Mutating a minibinder against a Pseudomonadota monooxygenase

The target was a monooxygenase from Pseudomonadota, or possibly one domain of it.

Target sequence: MFIAIVQIPMPGQRTKEQAISGAMNTAPQYLGMKGLLRKDYLNSDEGGGGIYQWESRAAAEAWYNDDWWQMMESRYGVRPTLTFYDSFFTVDNLAGTCLIDGEPVKSGS

Starting binder: SAKEEMLRILADGIAEVEKEAKENGVKESFAIDFAADLKSLYDLIYADKVNVTVEEVRAAKEKSLAALRKYIEKKR

Nothing was measured in a laboratory, and every structure and outcome here is a computed prediction.

After D37W/Y71N, the binder was predicted to hold the target far more loosely than the starting design did. Asp37, in binder helix 2, had formed a salt bridge with target Arg75. Tyr71, in helix 3, had hydrogen-bonded to target Asp67 and rested against Gln70 and Met71. The variant could not be placed reliably, but tryptophan lacks the charge for that bridge, and asparagine has little of tyrosine's reach.

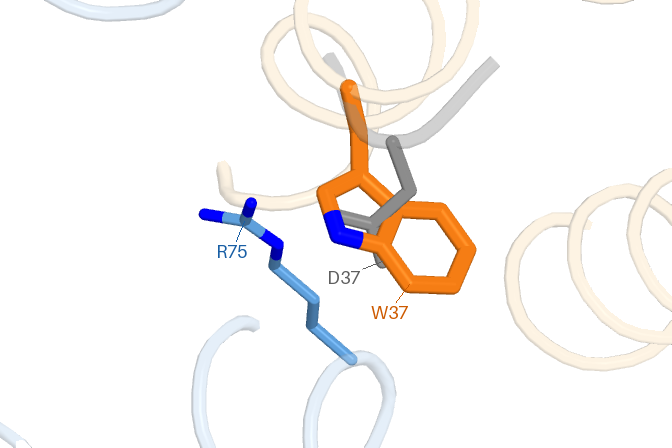
D37W near target Arg75, with the variant laid onto the earlier design's pose, the old side chain gray, the new one orange and target residues blue. Each close-up shows one of several predicted models, with close polar atoms joined by dashes; only those that persist from model to model count as bonds in the text.

The predicted effect of F34L/Y71F on affinity was strongly detrimental. Phe34, in helix 2, had lain against target Met71, Ser74 and Arg75, whereas leucine only grazed Arg75. Phe71 kept tyrosine's packing but had no hydroxyl for target Asp67, and binder Phe30 lost contact with target Trp63. Even these conservative mutations apparently removed too much, though their shares could not be separated.

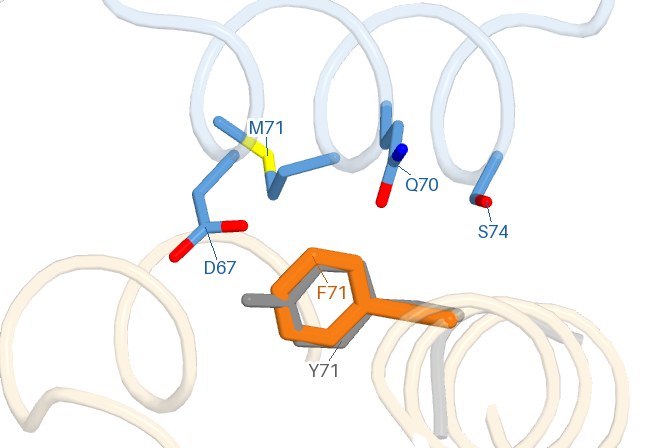
Y71F beside target Asp67, Gln70, Met71 and Ser74.

Following A15R/D33E, modelled affinity increased, and the variant became the incumbent. Position 15, in helix 1, made no lasting target contact before or after. In helix 2, Glu33 kept aspartate's salt bridge with target Arg75, its hydrogen bonds to Gln29 and Arg75 and its packing on Met71, while adding packing against Thr26 and Gln29. The extra methylene plausibly filled the site better at the same charge, although an indirect contribution from Arg15 remained possible.

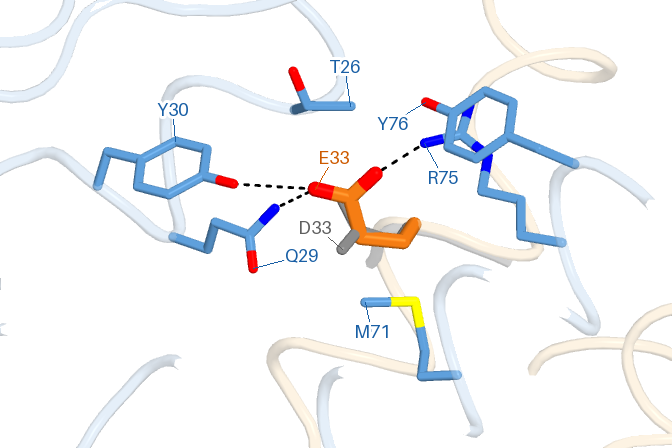
D33E among target Thr26, Gln29, Met71 and Arg75.

With E33R/Y71M, the binder was expected to grip much more weakly than the incumbent. Arg33 hydrogen-bonded to target Gln29 and Tyr30, but put a positive charge beside Arg75 where there had been a salt bridge. The binder's new Met71 still packed against the target but could not replace tyrosine's hydrogen bond to Asp67. Both losses probably mattered.

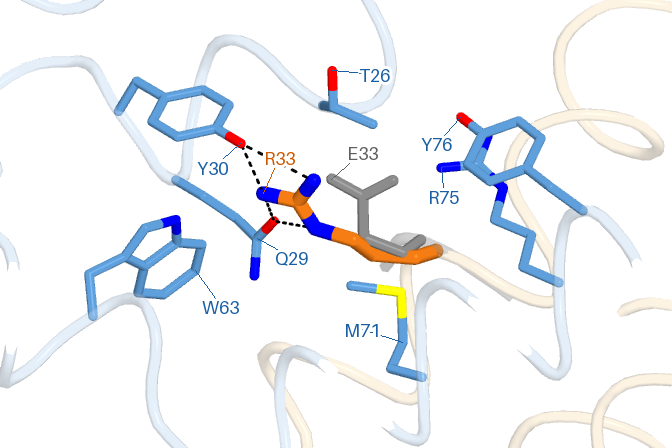
E33R among target Gln29, Tyr30, Met71 and Arg75.

The computed effect of D37E/Y71K was a large loss of affinity. Glu37 preserved the salt bridge with target Arg75, while Lys71 formed one with Asp67 and still lay against Gln70 and Met71. The contacts did not explain so large a drop. A flexible lysine may have been a poor substitute for a rigid ring, or the longer acid may have fitted less well.

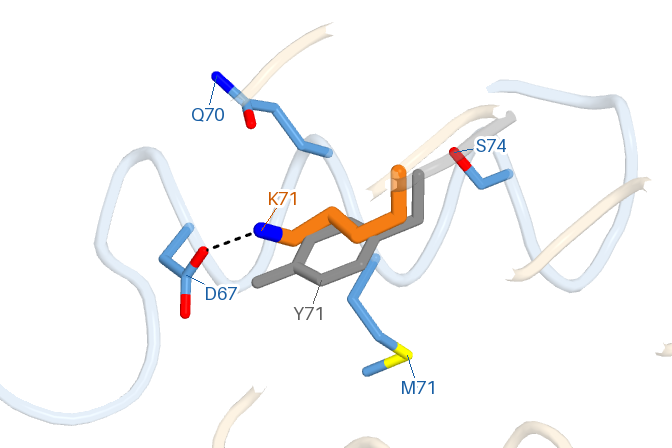
Y71K beside target Asp67, Gln70 and Met71.

Predicted affinity fell sharply following F30L/A67L, and the variant had no dependable binding pose. Phe30, in helix 2, had nestled among target Trp63, Asp67, Trp68 and Met71, while Ala67, in helix 3, had only brushed Ser74 and Arg75. Leucine may have covered the tryptophan-lined patch poorly at position 30, or crowded the helices at position 67.

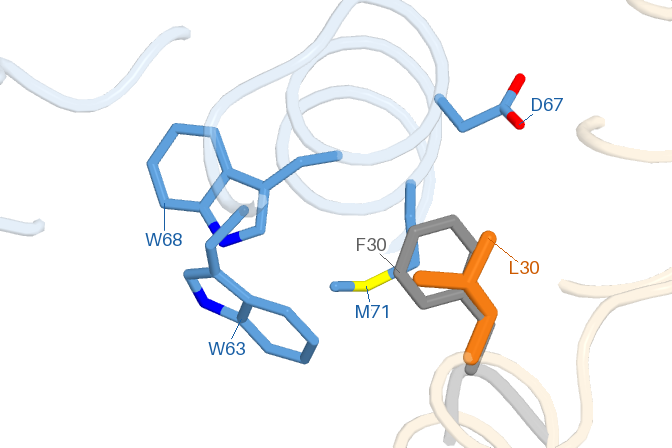
F30L beside target Trp63, Asp67, Trp68 and Met71.

After S29Q/A67S, the binder was modelled as holding on about as tightly as the incumbent, which stayed. Glutamine at position 29, in helix 2, touched target Gln29 and Trp63 just as serine had. Ser67 added a hydrogen bond to the backbone of target Ser74 without evident benefit, perhaps because such a bond largely replaces one made to water.

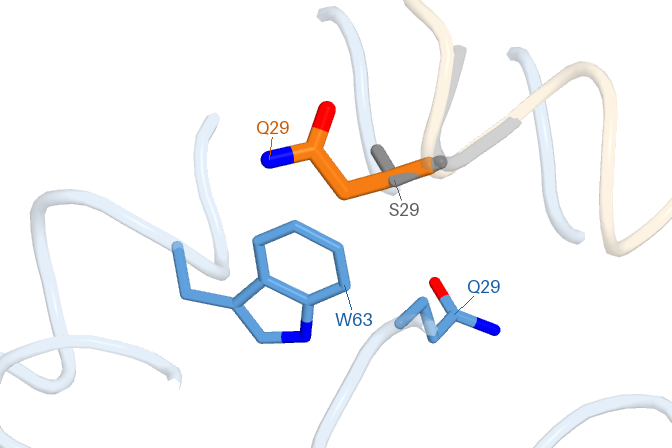
S29Q beside target Gln29 and Trp63.

The expected effect of F34E/K39R on affinity was severely detrimental, and no trustworthy pose emerged. Lys39, in helix 2, had leaned on target Asn25, and arginine preserved its charge. The likelier cause was therefore Glu34, which put a carboxylate where a ring had covered target Met71, Ser74 and Arg75. A nearby arginine was apparently not enough to make this a site for an acid.

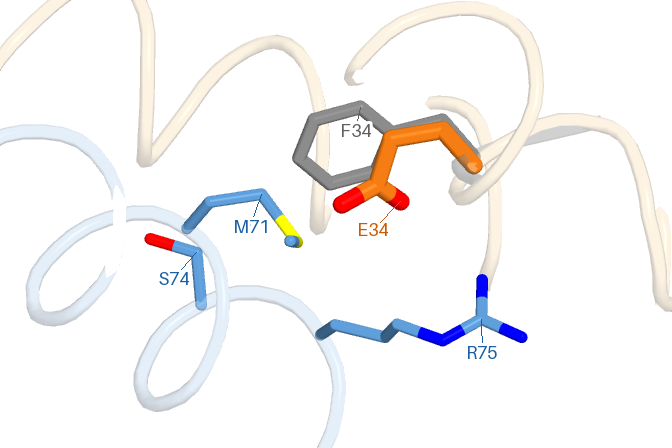
F34E near target Met71, Ser74 and Arg75.

Following V17I/V50E, computed affinity rose, and both mutations passed into the new incumbent. Position 17, in helix 1, stayed off the target. In the loop after helix 2, Val50 had scarcely reached target Gln18, whereas Glu50 hydrogen-bonded to it. A longer, polar side chain seemed to suit that amide, though Ile17 might also have helped within the binder.

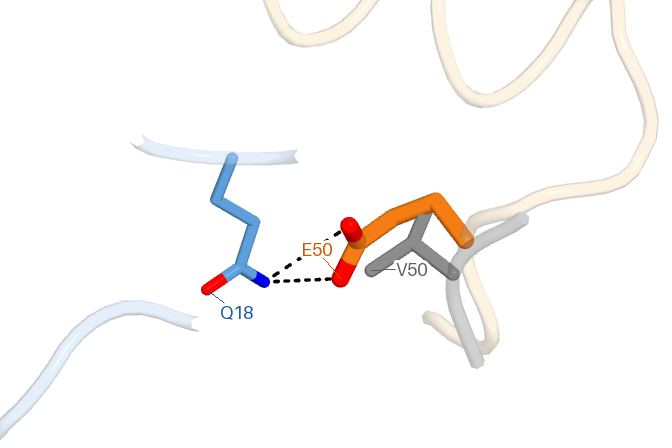
V50E beside target Gln18.

With F30H/K75H, the binder was predicted to hold on more loosely than the incumbent. His30 gained a hydrogen bond to target Asp67 and kept Met71, but lost both tryptophans, and binder Ser29 also left Trp63. In helix 3, Lys75's salt bridge with Asp67 gave way to histidine packing against Gln70. The new polar contact apparently did not repay the lost aromatic packing and charge pairing.

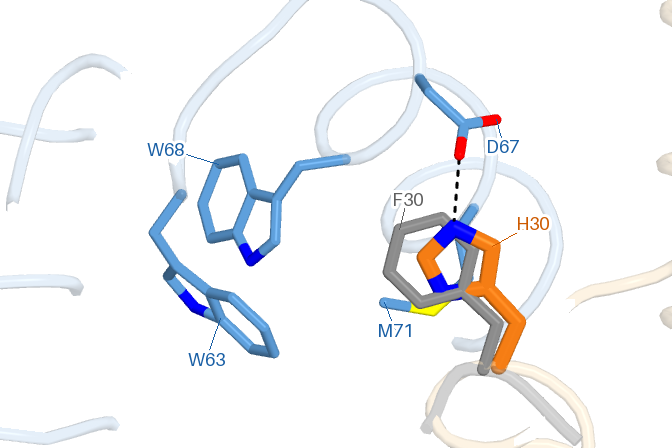
F30H beside target Trp63, Asp67, Trp68 and Met71.

The modelled effect of E33Q/F34Y on affinity was detrimental. Gln33 hydrogen-bonded to target Gln29, Tyr30 and Arg75, but lacked the salt bridge and the Thr26 contact. Tyr34 added hydrogen bonds to target Ser74 and the Met71 backbone, while binder Tyr71 lost its bond to Asp67. The new hydrogen bonds seemed to be worth less than the interactions they displaced.

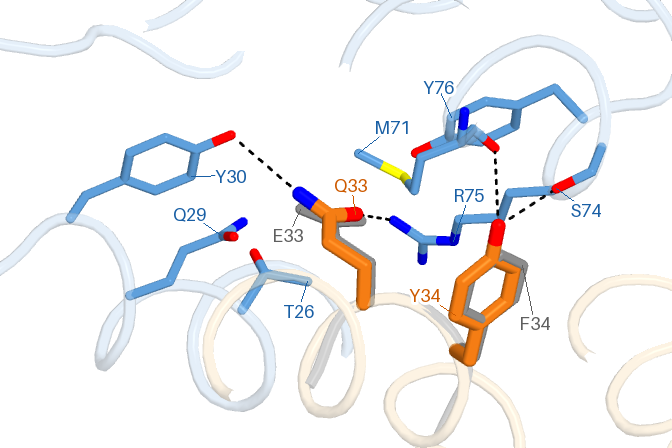
E33Q/F34Y among target Gln29, Tyr30, Met71, Ser74 and Arg75.

Predicted affinity was maintained following K49H/K70L, and the incumbent was retained. At loop position 49, a salt bridge with target Glu17 became a hydrogen bond, with packing preserved. In helix 3, Leu70 settled against target Ser74, which lysine had hardly touched. Binder Lys75 also lost its bridge to Asp67, so either these lysine bridges mattered little or the new contacts offset them.

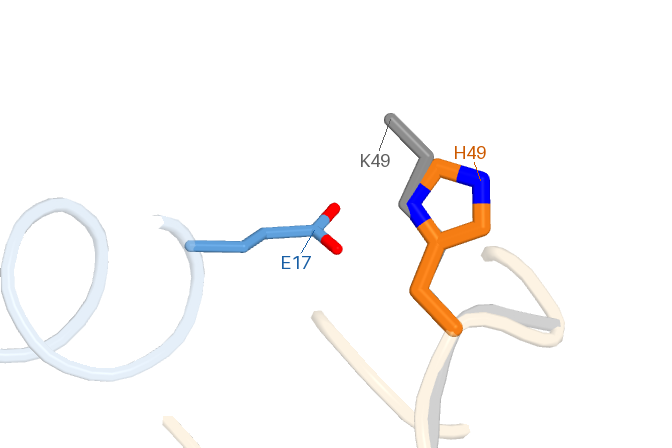
K49H beside target Glu17.

After E33K/K74R, the binder was expected to hold the target less tightly than the incumbent. Lys33 hydrogen-bonded to target Tyr30 and reached Met72, but gave up the salt bridge and sat near the like charges of target Arg75 and Lys39. Arg74, in helix 3, turned a marginal contact into a salt bridge with target Glu73. That gain was probably outweighed by the charge reversal at position 33.

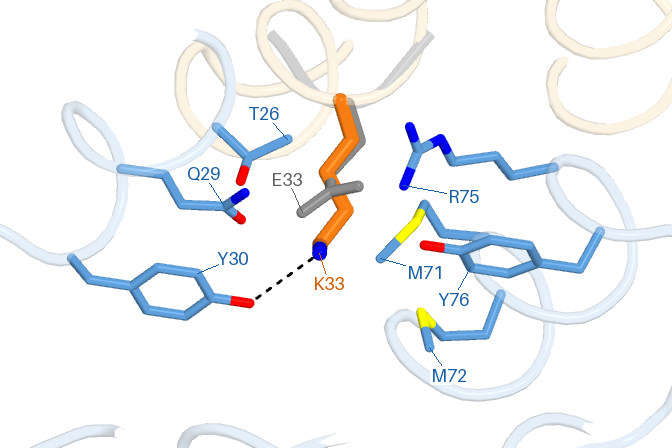
E33K among target Gln29, Tyr30, Met71, Met72 and Arg75.

The computed effect of F30R/L44Q on affinity was heavily detrimental. Arg30 formed a salt bridge with target Asp67 and kept Trp68 and Met71, but lost Trp63. Leu44, in helix 2, had packed against target Gln18 and Ser21, whereas glutamine touched only Glu17. Binder Ser29 and Glu33 lost packing too, suggesting that polar replacements had unseated the helix at both ends.

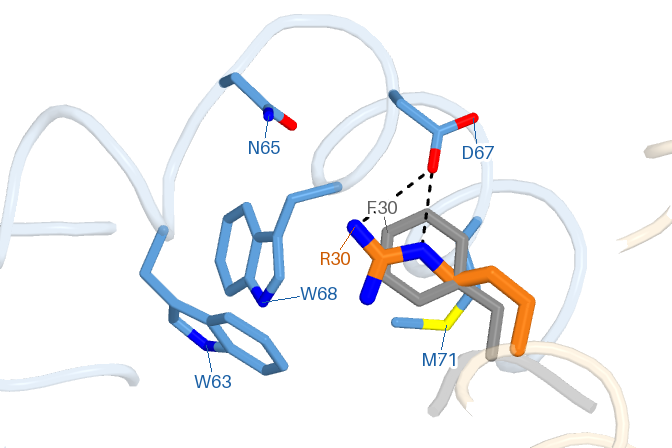
F30R beside target Trp63, Asp67, Trp68 and Met71.

Following F30Y/Y46K, predicted affinity increased, making this variant the incumbent. Binder Tyr30 kept a ring against target Asp67 and Met71 and hydrogen-bonded to the Trp68 backbone, although it no longer packed on either tryptophan. Binder Ile32 and Ala36 gained contacts with target Thr26 and Asn25, respectively. Position 46, in helix 2, had no stable target contact either way. Keeping a large ring while adding a hydrogen bond was the likeliest explanation, but Tyr30 was not tested alone.

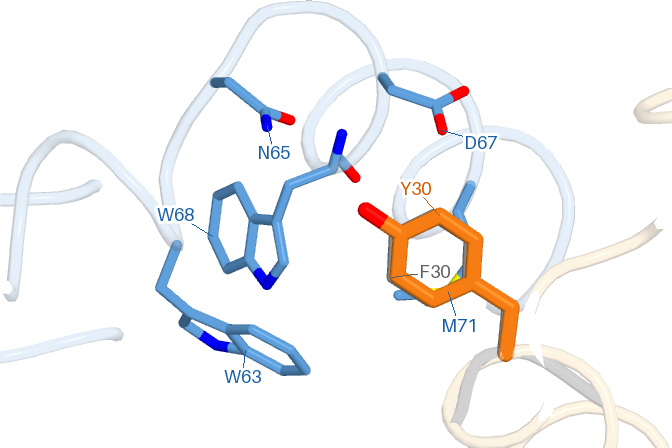
F30Y beside target Trp63, Asp67, Trp68 and Met71.

With S29E/L44P, the binder was modelled as holding on far more loosely than the incumbent. Glu29 kept serine's contacts with target Gln29 and Trp63. Pro44 still touched target Glu17 and Gln18 but lost Ser21, and binder Glu33 and Ala36 shed packing as well. Proline lacks the backbone NH that a helix needs and probably distorted helix 2, though the new charge at position 29 may have contributed.

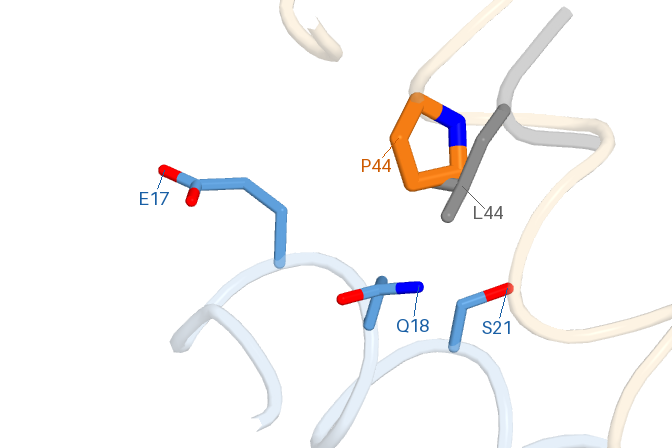
L44P beside target Glu17, Gln18 and Ser21.

The best design carried A15R/V17I/F30Y/D33E/Y46K/V50E. It had a confidently modelled interface and was predicted to bind far better than the starting design.

Final binder: SAKEEMLRILADGIREIEKEAKENGVKESYAIEFAADLKSLYDLIKADKENVTVEEVRAAKEKSLAALRKYIEKKR

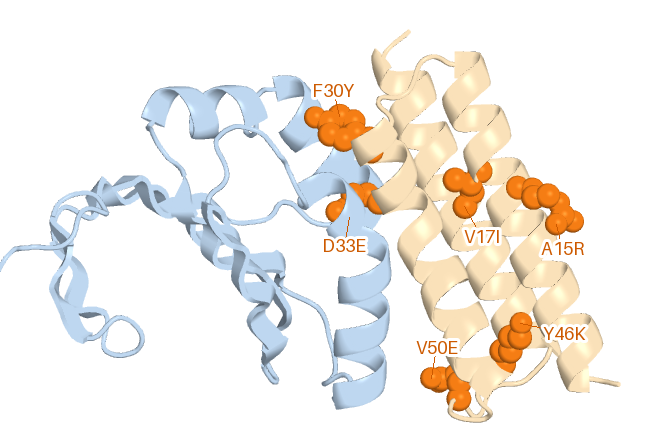
The final complex, with the target pale blue, the binder pale orange and the side chains that differ from the start as orange spheres.

Because mutations always came in pairs, preferences at single positions remained inferences. The predictions favored a binder that surrounded target Met71 with aromatic rings and met target Arg75 with acids. The rings were tyrosine at position 30, bonded to the Trp68 backbone, phenylalanine at 34, and tyrosine at 71, bonded to Asp67. The acids were glutamate at 33, which also reached target Thr26 and Gln29, and aspartate at 37. Further along helix 2, Ser40 and Asp43 hydrogen-bonded to target Ser21 and Asn25, though neither was varied. Beyond them, the predictions favored leucine at 44 against target Glu17, Gln18 and Ser21, and glutamate at 50 for Gln18.

Binder positions 29, 49, 67 and 70 accepted some changes without a net predicted benefit. The predictions argued against a neutral or positive residue at 33, leucine, histidine or arginine at 30, glutamine or proline at 44, and every replacement tried for Phe34, Asp37 or Tyr71. They generally favored adding polar contacts only where the existing rings and the salt bridges to target Arg75 were preserved.